The starting design was a nanobody (VHH) of 124 residues, modelled against a largely helical surface of a tetrapyrrole biosynthesis glutamyl-tRNA reductase dimerisation domain-containing protein from Haloferacaceae.

Target sequence, possibly one domain of the protein: MTDLSPDVHAVLTQLLDEAREHVRAGDSETAYELVETGETVTKNKVPAGELKARLLHGWAELPSLVEHDPAVATEYLQSMQRLLDEQSG

Starting design: QVKLEESGGGSVQTGGSLRLTCAASGRIFSLLNVGWFRQAPGKEREFVSGINGNGGILGYADSVKGRFTISRDNAKNTVDLQMNSLKPEDTAIYYCAATALQRTTLAESDLDYWGQGTQVTVSS

Backbone model:
Amino acid sequence: MTDLSPDVHAVLTQLLDEAREHVRAGDSETAYELVETGETVTKNKVPAGELKARLLHGWAELPSLVEHDPAVATEYLQSMQRLLDEQSG
Amino acid sequence: QVKLEESGGGSVQTGGSLRLTCAASGRIFSLLNVGWFRQAPGKEREFVSGINGNGGILGYADSVKGRFTISRDNAKNTVDLQMNSLKPEDTAIYYCAATALQRTTLAESDLDYWGQGTQVTVSS
């Protein structure tokens, strides 16, 4: 079980929400930056373990989805949010 | 895509002034808290000043209060540190650093992005 601090949970949630908003708006450039920032926060602040590995996989998949299938990218971002909520619940 | 670059460093006499600029690339600058840190030879890197995305000041080190002023311009993607009344003790490499964490203080361990640093040298 990975202990995720509330501050890290909150910033990852904010980055996922912002990324979804920009994907829906067709602003892929800002979405790419938010995904990159999410990856950086995950590498630096999430403890080693299954959550970290799953989040890093998700951040790595997102640029292609944003480019080629934005609707799928939106759903994928929501699944990453559910993953975070499971770890905090 | 978020990258930080410091400029404005150099050499100045005691009592002089310098203005450091941290220029950021990218589209999410206004989400970032930004701080200035410095490292003198043989010492640990220390916090100098910080500013949140809305322009709220996150603090100043006691050694620089009244002499240094932090400000930001989100339209230009910059954070400036105006350094007045410089002393030899201010000699250091100055680093700009940033994080998306929304805390009221900036600890070095919270920063996710760092610039390469700019040298400030204050001579007698």

Numbering runs sequentially along each chain and follows no antibody scheme. All structures and binding effects described here came from computation rather than measurement.

In the binder's CDR1 loop, R27 lay against target residues E29, T30 and E33, with a backbone hydrogen bond to E33, while I28 rested on L34 and T37. Framework residue Q1 touched target E36. In CDR3, L101 met target D7 and K45, R103 formed a salt bridge with D7, and D110 made a backbone hydrogen bond to K45. Binder D112 engaged target T40, N44 and K45, and its neighbour Y113 reached T37 and T40.

## Trial 1: Y113A

Binder Y113 donated or accepted a hydrogen bond at target T37 and packed against T40. The substitution Y113A was predicted to render the binder less potent than the starting design. The variant could not be placed on the target with confidence, which suggested that a methyl group was too small to do the work of the ring.

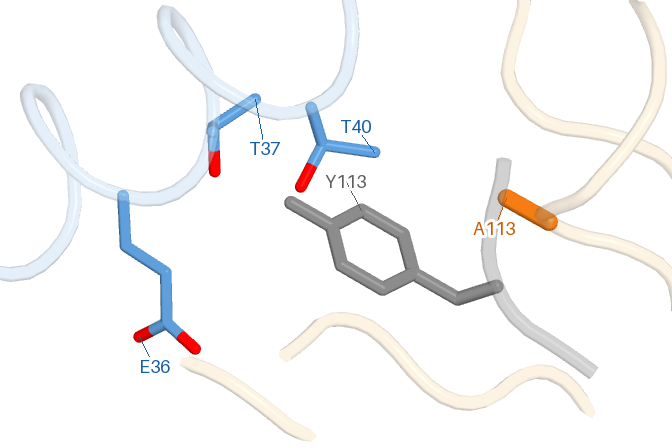
Y113A beside target E36, T37 and T40, with the old side chain gray, the new one orange and target residues blue. Throughout, dashed lines are the polar contacts of just the one model drawn; some don't hold up in repeat predictions, and the text doesn't count them.

## Trial 2: Y113W

Y113W exchanged the same tyrosine, over target T37 and T40, for a larger aromatic residue. Predicted binding was enhanced, and this mutant became the running best. W113 packed against both threonines without the hydrogen bond to T37. Threonine carries a methyl group as well as a hydroxyl, so covering this patch with a broad ring probably mattered more than bonding to it.

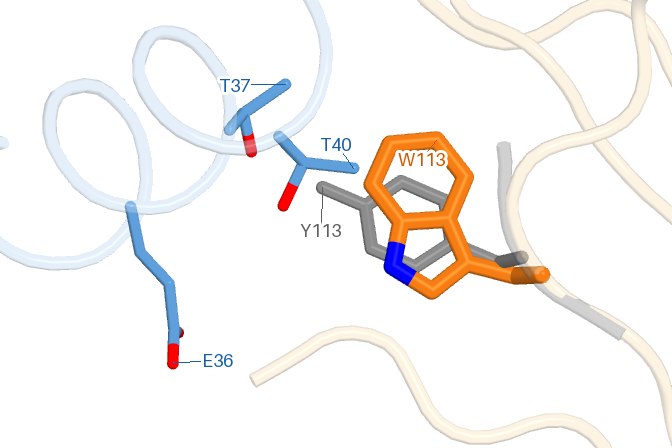
Y113W with target E36, T37 and T40.

## Trial 3: L32F

L32, in the binder's CDR1, had no consistent contact with the target. The L32F change greatly helped predicted binding and joined Y113W in the running best. F32 reached target T37, while binder I28 gave up T37 and settled against E33. The longer, flat side chain may have filled space that leucine left open, letting the loop fit the helix more closely.

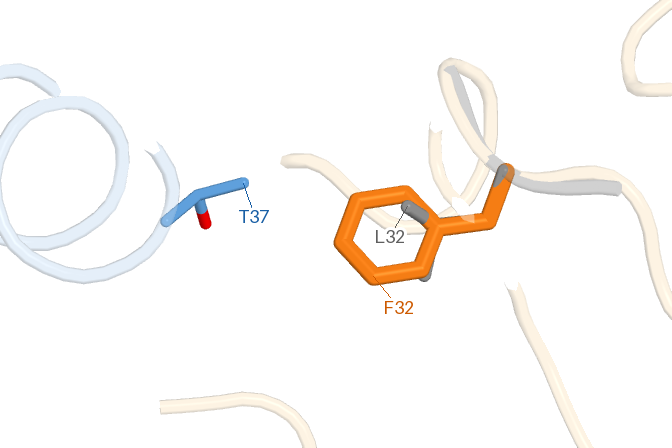
L32F next to target T37.

## Trial 4: G26P/R27I/A100P/D112Y

In the running best, binder G26 grazed target E33, and R27 formed a salt bridge with target D27 besides contacting E29, T30 and E33. Binder A100 lightly touched V11, T37 and V41, while D112 bonded to N44 and K45. As far as predicted binding went, G26P/R27I/A100P/D112Y was highly detrimental.

No reliable pose emerged. Prolines restrict the backbone and could have distorted the loops, and the other substitutions removed charged partners of the target, but the blame could not be divided among them.

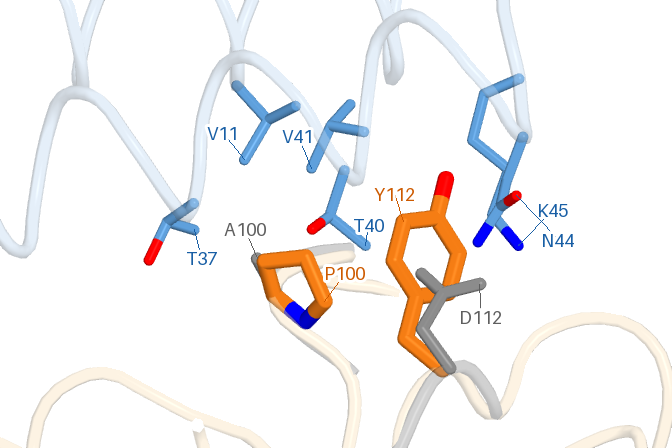
D112Y and A100P laid onto the earlier design's pose, with target V11, T37, T40, V41, N44 and K45.

## Trial 5: R103G

R103G removed the CDR3 side chain that formed a salt bridge with target D7. It was predicted to leave the binder far less potent than the running best. G103 only brushed D7, and binder D112 stopped packing against N44, although R27 gained a salt bridge with target E29. With the rest of CDR3 as it then stood, losing the charge pair and adding glycine's flexibility may have unsettled the loop.

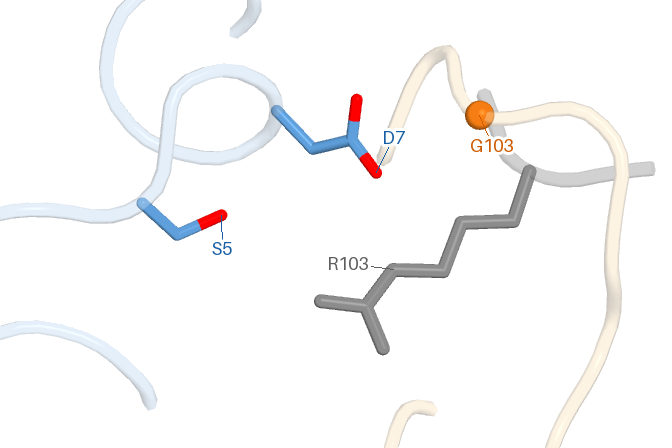
R103G near target S5 and D7.

## Trial 6: N54R

Binder N54, in CDR2, made no lasting contact with the target. In the N54R mutant, computed binding was roughly preserved, and the running best stayed as it was. R54 found no steady partner either, presumably because it lay too far from the target's acidic residues to use its charge.

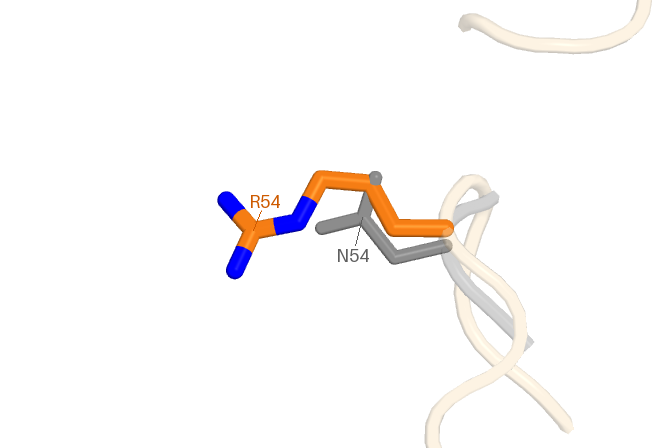
N54R, with no target residue close enough to be drawn.

## Trial 7: F32L/L101M/S109G/D110P

Binder F32 rested on target T37, and L101 on V8 and K45. S109 skimmed that same lysine, and D110 made a backbone hydrogen bond to it. The F32L/L101M/S109G/D110P change badly hurt predicted binding, and the variant's position on the target was uncertain. Undoing the favourable L32F substitution probably contributed, though glycine and proline side by side could also have reshaped the backbone facing K45.

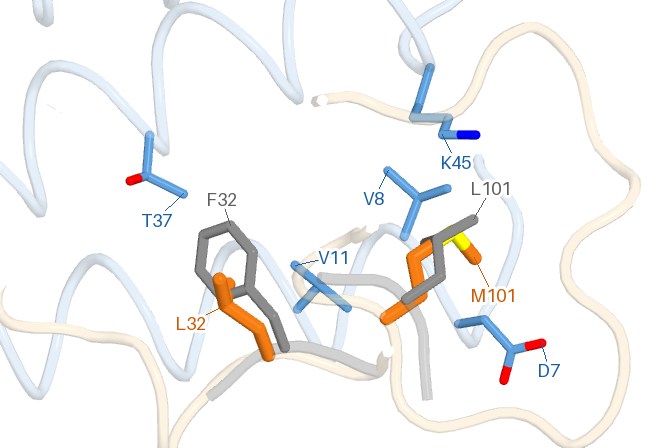
L101M and F32L with target D7, V8, V11, T37 and K45.

## Trial 8: W113N

W113N put a small polar amide where the binder's tryptophan covered target T37 and T40. For modelled binding, it was strongly detrimental. N113 held no steady contact, and neighbouring D112 lost its packing against target N44. Taken with the alanine and tyrosine results, this pointed to a need for a large aromatic surface at position 113.

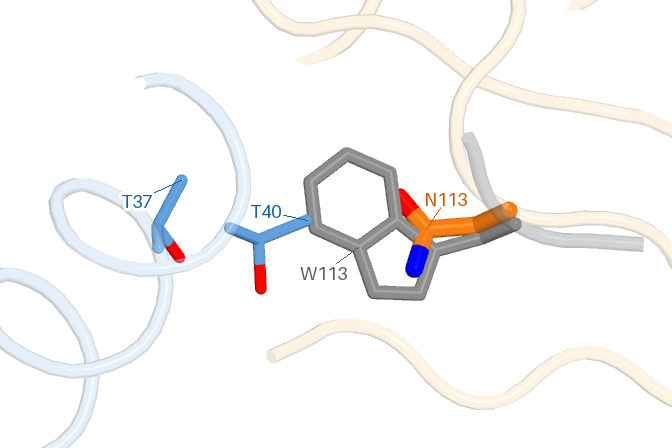
W113N beside target T37 and T40.

## Trial 9: G26R

Binder G26, in CDR1, made only glancing contact with target E33. G26R was predicted to make the binder less potent than the running best. Yet R26 packed against E33 and formed a salt bridge with E36, binder I28 gained a backbone hydrogen bond to E33, and D112 gained contact with target T40. These contacts did not explain the loss. One possibility was that the loop preferred a backbone shape that glycine adopts most easily.

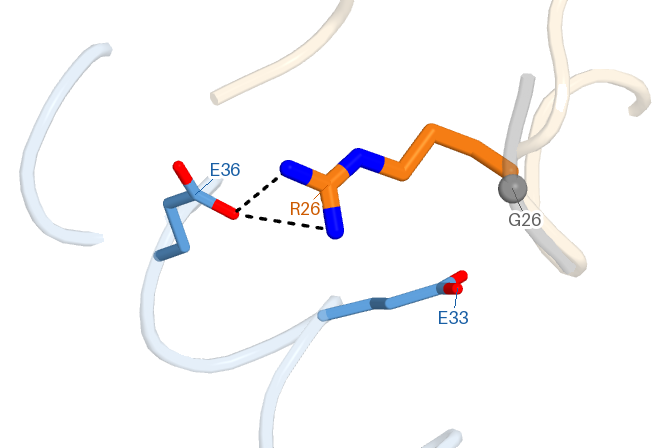
G26R with target E33 and E36.

## Trial 10: R27H/L101N/S109T/D112Y

Binder R27 contacted target D27, E29, T30 and E33. In CDR3, L101 lay against target V8 and K45, S109 grazed K45, and D112 bonded to N44 and K45. In the R27H/L101N/S109T/D112Y mutant, predicted binding was sharply diminished.

The model gave no dependable arrangement of the complex. Histidine lacks arginine's reach, and asparagine is a poor match for a valine, so either could have contributed. D112Y had also appeared in trial 4, but neither trial isolated it.

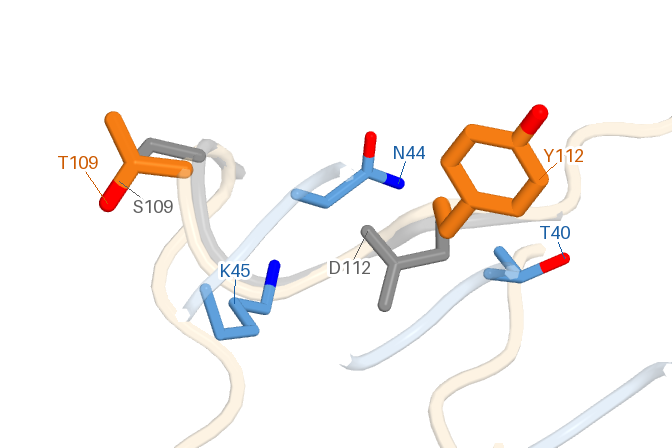
D112Y and S109T laid onto the earlier design's pose, with target T40, N44 and K45.

## Trial 11: G26K

G26K placed a lysine at the binder glycine that skimmed target E33. The change hurt computed binding. Like arginine, K26 lay against E33 and paired with E36, and binder I28 again gained a backbone hydrogen bond to E33. In both cases an exposed salt bridge may have been worth too little to repay the cost of replacing glycine and ordering a long side chain.

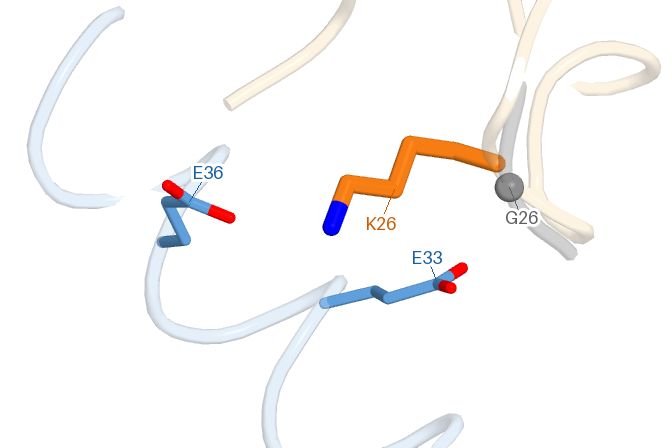
G26K with target E33 and E36.

## Trial 12: D110Q

Binder D110 made a backbone hydrogen bond to target K45. As far as predicted binding was concerned, D110Q was very detrimental. Q110 kept that bond, but binder D112 no longer packed against target N44. Because the backbone contact survived, the side chain was the likelier cause: aspartate may have supplied a useful negative charge near K45 or helped hold the loop's shape.

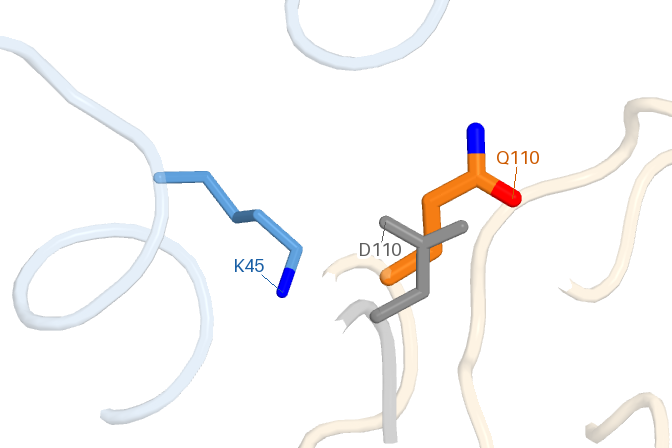
D110Q next to target K45.

## Trial 13: A100S

A100S added a hydroxyl to the CDR3 alanine that lightly touched target V11, T37 and V41. It was predicted to render the binder much less potent than the running best, and no trustworthy pose was found. The valines made this spot largely nonpolar, so the hydroxyl may have had to shed water without gaining a good hydrogen-bonding partner.

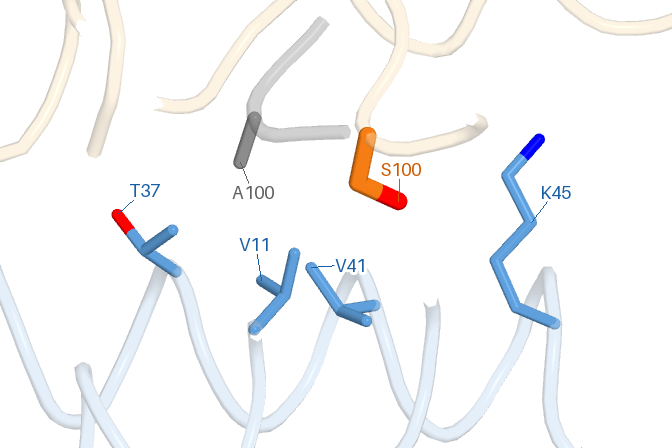
A100S among target V11, T37, V41 and K45.

## Trial 14: N33Q/R103G/L111I/D112L

Binder N33 and L111 had no steady target contacts, while R103 paired with target D7. D112 packed against and hydrogen-bonded to target N44 and formed a salt bridge with K45. In the N33Q/R103G/L111I/D112L mutant, predicted binding was enhanced, and all four substitutions passed into the running best.

L112 packed against target T40 and N44, and binder D110 traded its backbone hydrogen bond to K45 for a salt bridge. Q33, G103 and I111 made no consistent contact. Plausibly, leucine extended the nonpolar patch beside W113 while D110 took over the lysine, though no single substitution could be credited. R103G had been very unfavourable alone, so its cost was either outweighed or dependent on the surrounding residues.

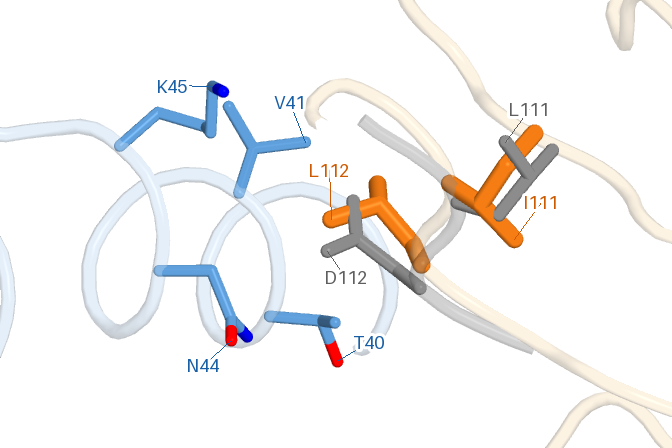
D112L and L111I with target T40, V41, N44 and K45.

## Trial 15: I28N/A100T/L101Y/Q102H

Binder I28 rested on target E33 and L34, and L101 now on V8, V11 and K45. A100 made faint contact with target V11, T37 and V41, as Q102 did with Q14. The I28N/A100T/L101Y/Q102H change severely hurt modelled binding, and the variant could not be positioned reliably. Bringing polar groups to several nonpolar contacts was a likely cause, although the individual effects remained unresolved.

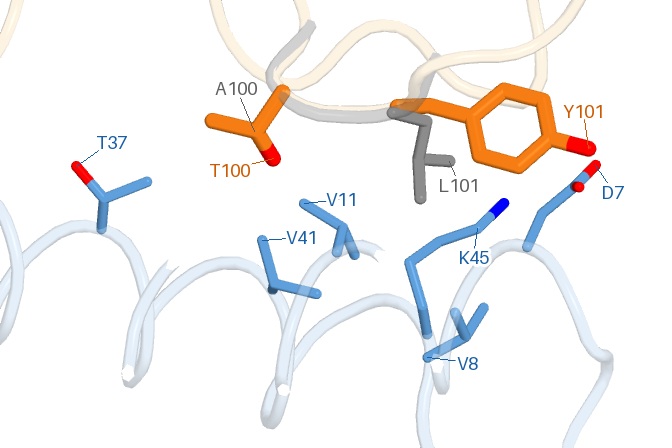
L101Y and A100T laid onto the earlier design's pose, with target D7, V8, V11, T37, V41 and K45.

## Trial 16: G26S/A100V/S109N/L112A

Binder G26 grazed target E33, and A100 grazed V11, T37 and V41. S109 now made a backbone hydrogen bond to target K45, and L112 covered T40 and N44. For predicted binding, G26S/A100V/S109N/L112A was detrimental.

S26 hydrogen-bonded to E33, V100 packed against V11 and T37, and N109 kept the backbone bond, but A112 scarcely reached T40 and N44. Binder I28 gained contact with T37 as F32 lost it, and R27 stopped packing against E33. The shorter side chain at 112 and the rearranged CDR1 contacts may together have outweighed the gains.

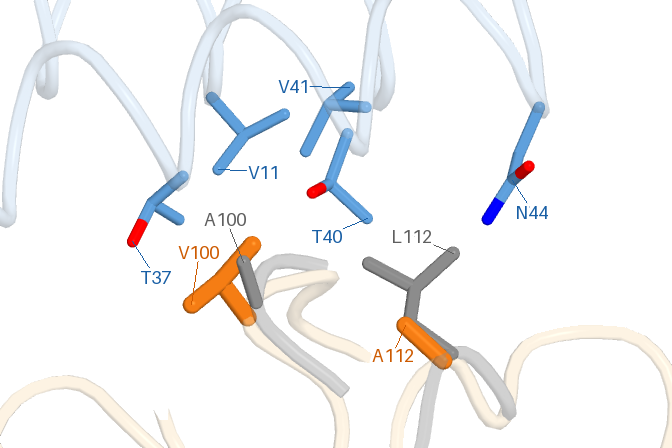
A100V and L112A with target V11, T37, T40, V41 and N44.

## The final design

The best design overall came from trial 14 and carried L32F/N33Q/R103G/L111I/D112L/Y113W. It was predicted to bind far better than the starting design, through a confidently modelled interface.

Final sequence: QVKLEESGGGSVQTGGSLRLTCAASGRIFSLFQVGWFRQAPGKEREFVSGINGNGGILGYADSVKGRFTISRDNAKNTVDLQMNSLKPEDTAIYYCAATALQGTTLAESDILWWGQGTQVTVSS

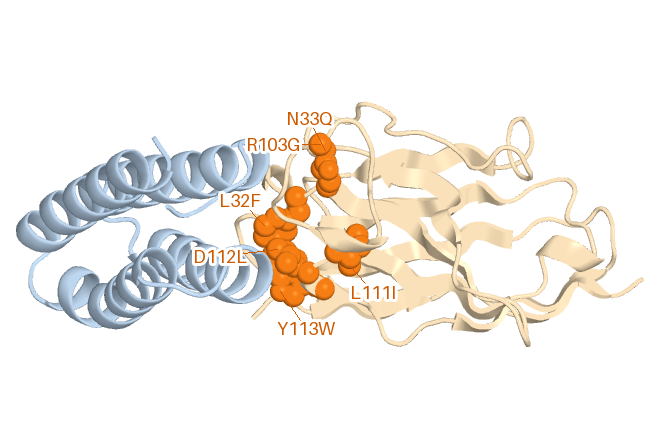
The whole final complex, with the target pale blue, the binder pale orange and side chains that differ from the start as orange spheres.

## What the target wants from a binder

The predictions favoured broad, mostly nonpolar cover over target T37, T40 and N44, supplied by phenylalanine at binder position 32, tryptophan at 113 and, within a combined change, leucine at 112. Near target V8, V11 and V41, they favoured designs that kept a small nonpolar A100 and an aliphatic L101.

Around this core, the favoured design held target K45 with an acidic D110 and a backbone hydrogen bond from S109. Its long R27 and hydrophobic I28 lay along target E29, T30, E33 and L34. The support for R27, I28, L101 and S109 came only from contacts and combined substitutions.

The predictions argued against shrinking binder position 113, putting a polar group at 100, swapping D110 for a neutral amide, or replacing G26 with a long basic residue, even one that formed a new salt bridge.